User: The target is a cysteine proteinase inhibitor from a flowering plant, and the starting design is an 80-residue minibinder.

Target: MASLGGVSDSVGAQNDAEIESLAKFAIEEHNKKENALLEFARVLKAKEQVVAGTMHHLTLEAIDAGKKKIYEAKVWVKPWMNFKQLEEFKHSGDSEA

Starting design: SLEFLEALKMYYYSQWAPLKNFMFKLMRLLARNMAEGSKEAKAKAKETRKLMKEVAKAMKKIAKKLQKVQRMYKKAAAAQ

Here is the predicted structure of the unmutated complex.
Amino acid sequence: MASLGGVSDSVGAQNDAEIESLAKFAIEEHNKKENALLEFARVLKAKEQVVAGTMHHLTLEAIDAGKKKIYEAKVWVKPWMNFKQLEEFKHSGDSEA
Amino acid sequence: SLEFLEALKMYYYSQWAPLKNFMFKLMRLLARNMAEGSKEAKAKAKETRKLMKEVAKAMKKIAKKLQKVQRMYKKAAAAQ
């Protein structure tokens, strides 16, 4: 999908609940696809990019077998179609401690 | 049931607000690409205008539902 604009931070208090919902959606889709049992913990960073819709770039923390791990996810949203799709989900590190 | 109508109003607003926010982003992108004027920018502007039409259709449908709910609320409140 070609980009219509650049990547920018997802800002605003009203976006927090939506961003959390997208992170939970990403984990649910990943668990289903990979037969995994990740548990959502929190969103660490969120960026977005206008494509045909919005591509959300999420850095999130999830729990895998009791261990906190950091993941990167890309979620494509077309709000006028009530459409969401997980485009990428990858382990990018572990939380410190 | 004024409480029900208020909840329905909030539901439709929650559907409308993300579309409005996205429309503003599209309007800014359209302006930027029109100012740039390159062949690639013109292609992006054309695609942005098509997308704006789809978003506008969705916004119009929800706006009509919000107007109807507001009229029902005013009528119910005046009857109290």

How does the binder sit?

Expert: The structures and binding outcomes here are all predictions from modelled complexes, not measurements. Two binder helices lie against the target. On the first, L19 rests on target P79 and W80, and F22 on target V50, G53 and W80. K25 forms a salt bridge with target E48, and L29 meets target L4, G5 and V50. On the second, K44 touches target L4, while L51, V55 and A58 gather around target W80, with L51 also reaching target A52. These target residues lie in loops, except E48 and V50, which are in a strand.

Each variant is compared with the reference, the best design so far.

User: What happens with L to T at position 51?

Expert: The swap is predicted to be damaging. Leucine lies against target A52 and W80, whereas with threonine the model finds no reliable placement for the binder. A shorter side chain bearing a hydroxyl probably suits this nonpolar patch poorly.

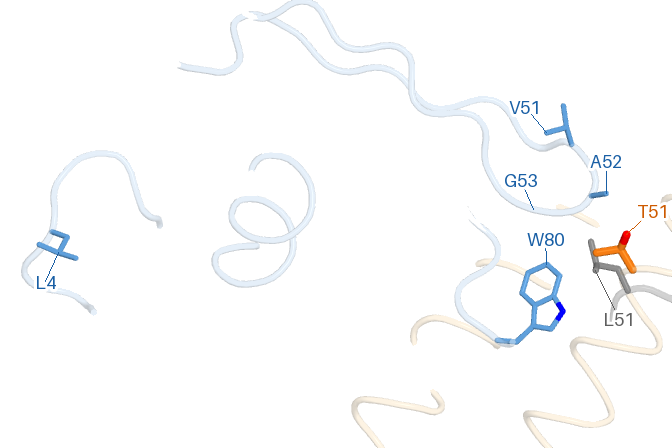
L to T at binder position 51, with the old side chain gray, the new one orange, and target L4, V51, A52, G53 and W80 blue. Throughout, dashed lines are the polar contacts of just the one model drawn; only those that persist from model to model count as bonds in the text.

User: And F to Y at position 22?

Expert: The modelled interface improves. Tyrosine keeps the contacts with target G53 and W80, trades target V50 for P79, and hydrogen-bonds to the target backbone at V51 and G53. The added hydroxyl likely anchors the ring to that loop. This variant becomes the reference.

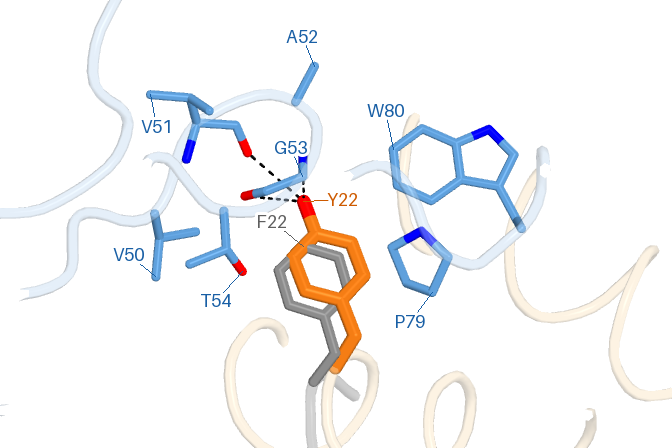
F to Y at binder position 22, near target V50 through T54, P79 and W80.

User: How does A to L at position 58 fare?

Expert: Predicted affinity is much lower. Alanine sits against target W80, and with leucine no dependable binding arrangement emerges. There may be too little room beside the tryptophan for a larger side chain.

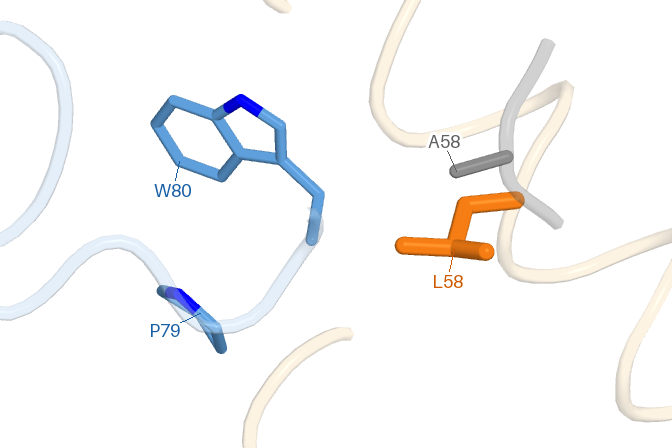
A to L at binder position 58, with target P79 and W80.

User: What about V to A at position 55?

Expert: This is expected to hurt. Valine leans on target W80, but alanine makes no consistent contact with the target. Losing valine's methyl groups presumably leaves the tryptophan less well covered.

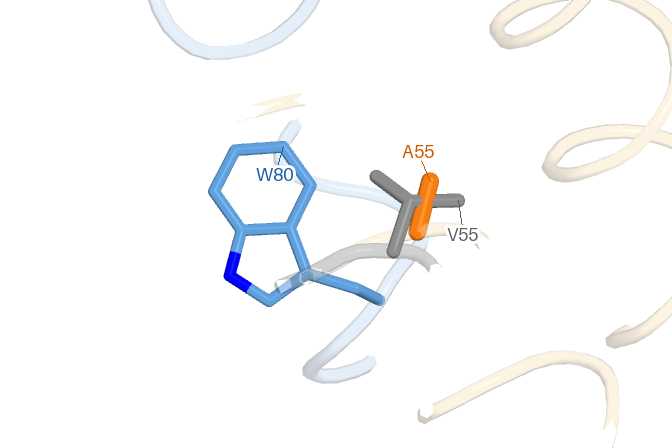
V to A at binder position 55, beside target W80.

User: What does L to V at position 51 do?

Expert: It is predicted to be tolerated, with little overall change, so the reference keeps leucine. Valine still meets target A52 and W80, although binder K44 loses touch with target L4. Valine and threonine are similar in size and shape, which suggests that threonine's problem is its polarity.

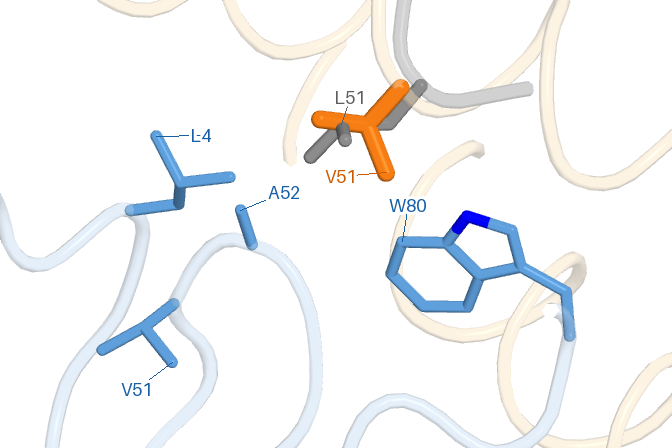
L to V at binder position 51, with target L4, V51, A52 and W80.

User: And K to D at position 44?

Expert: The modelled interface deteriorates. Aspartate touches target L4, as lysine does, but binder L29 loses its contact with target G5. A short, negative side chain may be a poorer neighbour for leucine than lysine's long hydrocarbon stem, though the contacts do not separate length from charge.

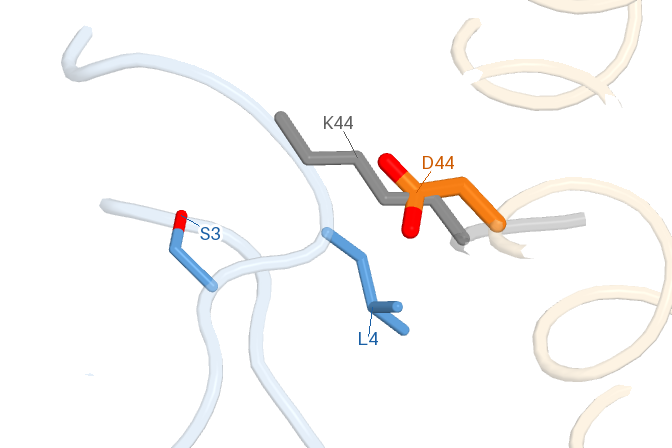
K to D at binder position 44, with target S3 and L4.

User: How does L to T at position 29 turn out?

Expert: Predicted affinity is higher. Leucine touches target L4, G5 and V50, while threonine keeps only L4. However, binder N33, a helical turn away, gains a hydrogen bond to the backbone of target L4. The smaller residue may let that loop settle within reach of the asparagine. T29 joins Y22 in the reference.

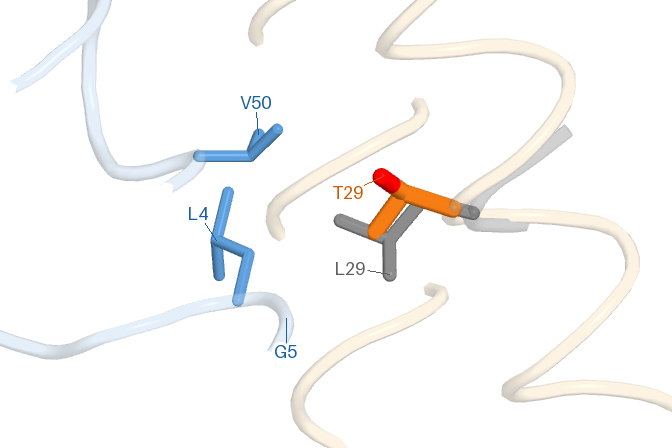
L to T at binder position 29, near target L4, G5 and V50.

User: What about L to Q at position 19?

Expert: The swap is predicted to be advantageous. Both residues rest on target P79 and W80, so the contacts do not explain the gain. Possibly glutamine, slimmer near the backbone, fits the rings more comfortably. The reference now carries Q19 as well.

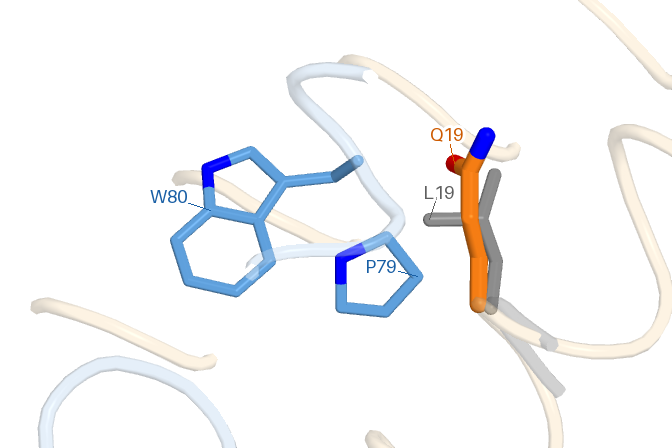
L to Q at binder position 19, beside target P79 and W80.

User: And P to W at position 18?

Expert: It is expected to hurt badly. Proline only grazes target P79, yet with tryptophan the model cannot place the binder convincingly. The large ring may crowd the target loop, or removing proline may alter the shape of the first helix.

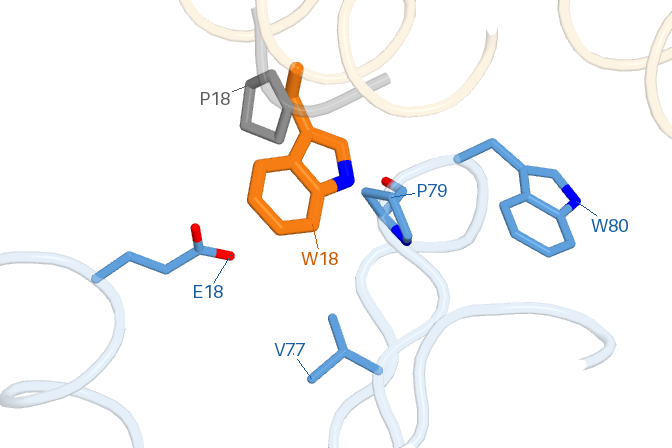
P to W at binder position 18, overlaid on the reference pose, with target E18, V77, P79 and W80.

User: What happens with Y to K at position 22?

Expert: The modelled interface deteriorates sharply. Tyrosine bonds to the target backbone at V51 and G53 and lies against target P79 and W80, while the lysine variant has no trustworthy pose. A flexible, charged chain is probably a poor substitute for a flat ring in this largely nonpolar site.

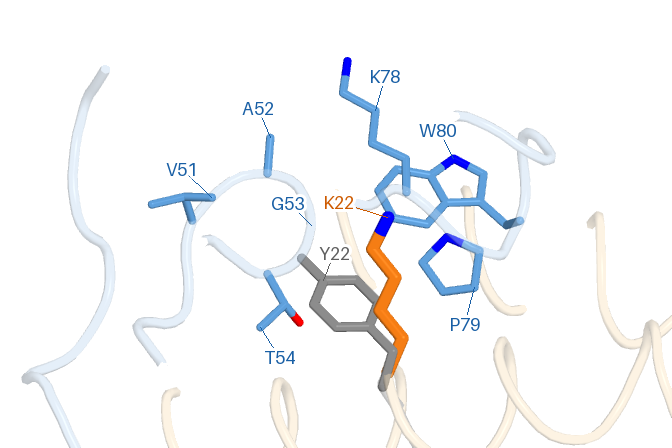
Y to K at binder position 22, overlaid on the reference pose, with target V51 through T54 and K78 through W80.

User: How about Q to D at position 15?

Expert: Predicted affinity is essentially unchanged, and Q15 stays. Either residue only brushes target N82, so this position seems peripheral enough to accept a shorter, charged side chain.

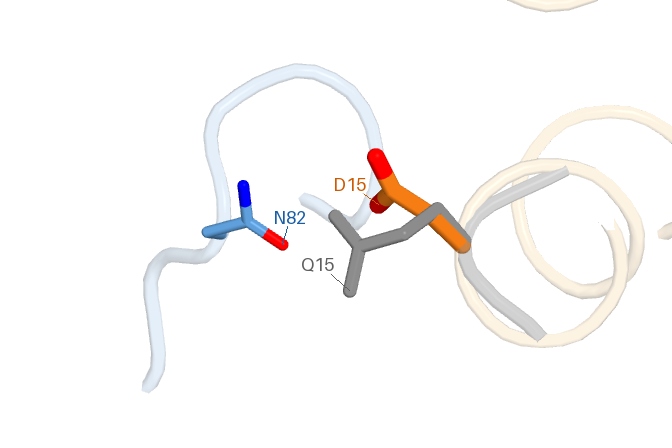
Q to D at binder position 15, near target N82.

User: What does P to H at position 18 do?

Expert: This is predicted to be severely damaging. In place of proline's light touch on target P79, histidine leaves the binder's position uncertain. It is smaller than tryptophan but still a bulky ring, so both crowding and a changed helix shape remain possible explanations.

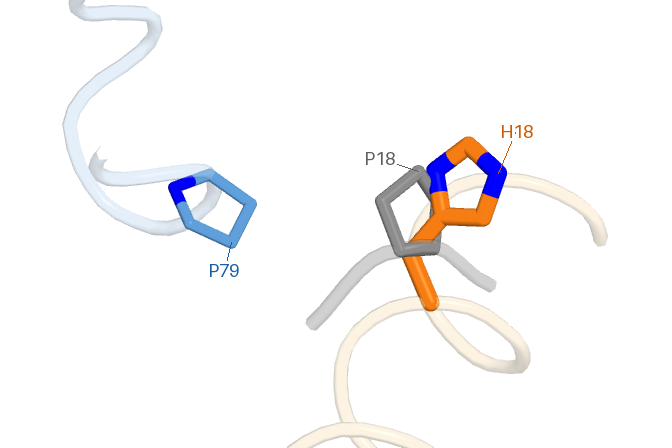
P to H at binder position 18, overlaid on the reference pose, with target P79.

User: And Y to M at position 22?

Expert: Predicted affinity is far lower, and no reliable pose emerges. Methionine is hydrophobic, but it offers neither a flat face for target P79 and W80 nor a hydroxyl for the target backbone. Taken with phenylalanine and lysine, this suggests that the aromatic ring secures the site and the hydroxyl adds to it.

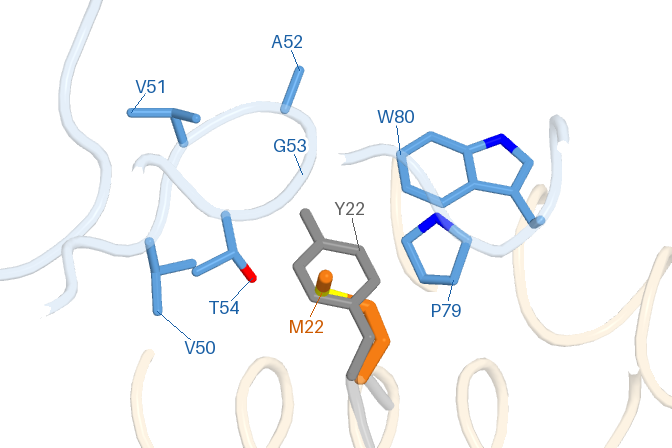
Y to M at binder position 22, overlaid on the reference pose, with target V50 through T54, P79 and W80.

User: How does K to R at position 44 fare?

Expert: The modelled interface holds about steady, so lysine remains. Arginine lies against target L4 just as lysine does. Both are long and positive, and aspartate is neither, so one or both properties probably matter.

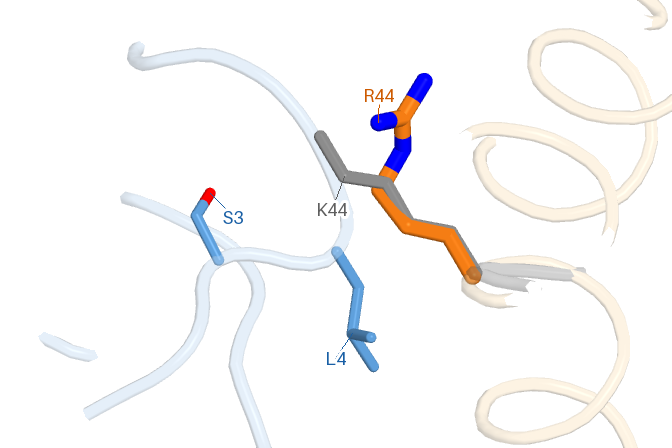
K to R at binder position 44, with target S3 and L4.

User: What about Q to M at position 19?

Expert: It is expected to make little difference, and the reference keeps glutamine. Methionine preserves the contacts with target P79 and W80. That hints that glutamine's edge over leucine comes from a slender, flexible shape more than from its polar amide.

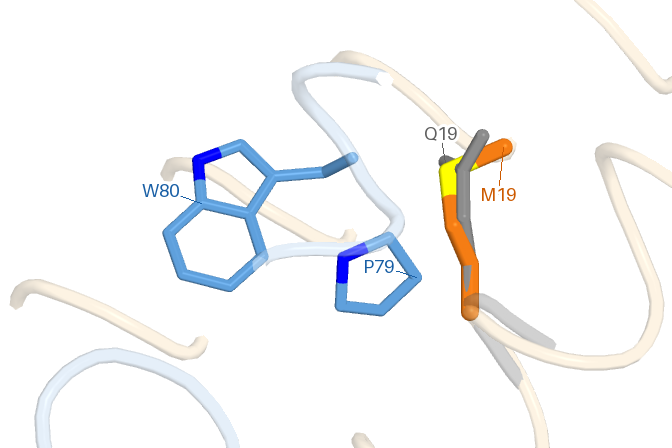
Q to M at binder position 19, beside target P79 and W80.

User: And Q to Y at position 19?

Expert: The swap is predicted to be strongly damaging. Tyrosine keeps glutamine's contact with target W80 but not with P79. Binder P18 now presses on target P79, while binder Y22 loses that proline and binder L51 and V55 both lose target W80. The rigid ring appears to displace the target loop from its seat between the helices.

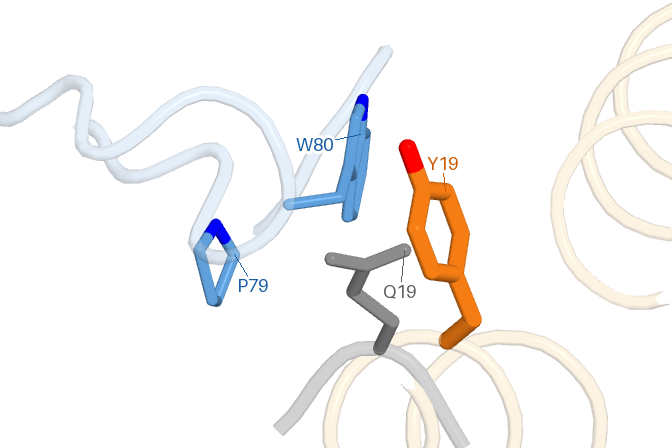
Q to Y at binder position 19, beside target P79 and W80.

User: Which design is best overall?

Expert: The one combining F to Y at position 22, L to T at position 29 and L to Q at position 19. Its predicted affinity is much higher than the starting design's, and its interface is modelled with confidence.

Final design: SLEFLEALKMYYYSQWAPQKNYMFKLMRTLARNMAEGSKEAKAKAKETRKLMKEVAKAMKKIAKKLQKVQRMYKKAAAAQ

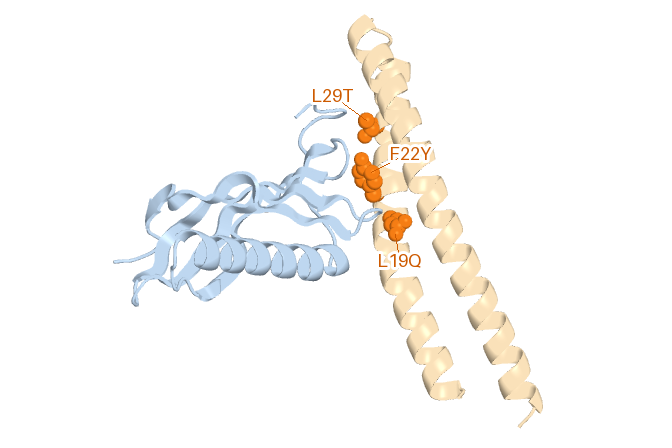
The whole final complex, with the target pale blue, the binder pale orange and the side chains that differ from the start as orange spheres.

User: What does this target want from a binder?

Expert: The predictions favor a close fit around target W80, which binder Q19, Y22, L51, E54 and V55 surround in the final model. Position 22 does best with tyrosine, whose ring packs while its hydroxyl can reach the neighbouring target loop's backbone. Position 19 suits a slender chain such as glutamine or methionine, position 51 a nonpolar leucine or valine, and position 55 valine over alanine.

Around target L4, they favor a small threonine at binder position 29, with N33 bonding to the target backbone, and a long, positive residue at position 44. Binder E47 also touches that leucine, and binder K25 pairs with target E48, though no swap tests either.

The predictions argue against bulky rings at binder positions 18 and 19, lysine or methionine at 22, aspartate at 44, polar threonine at 51, and enlarging the alanine at 58 to leucine.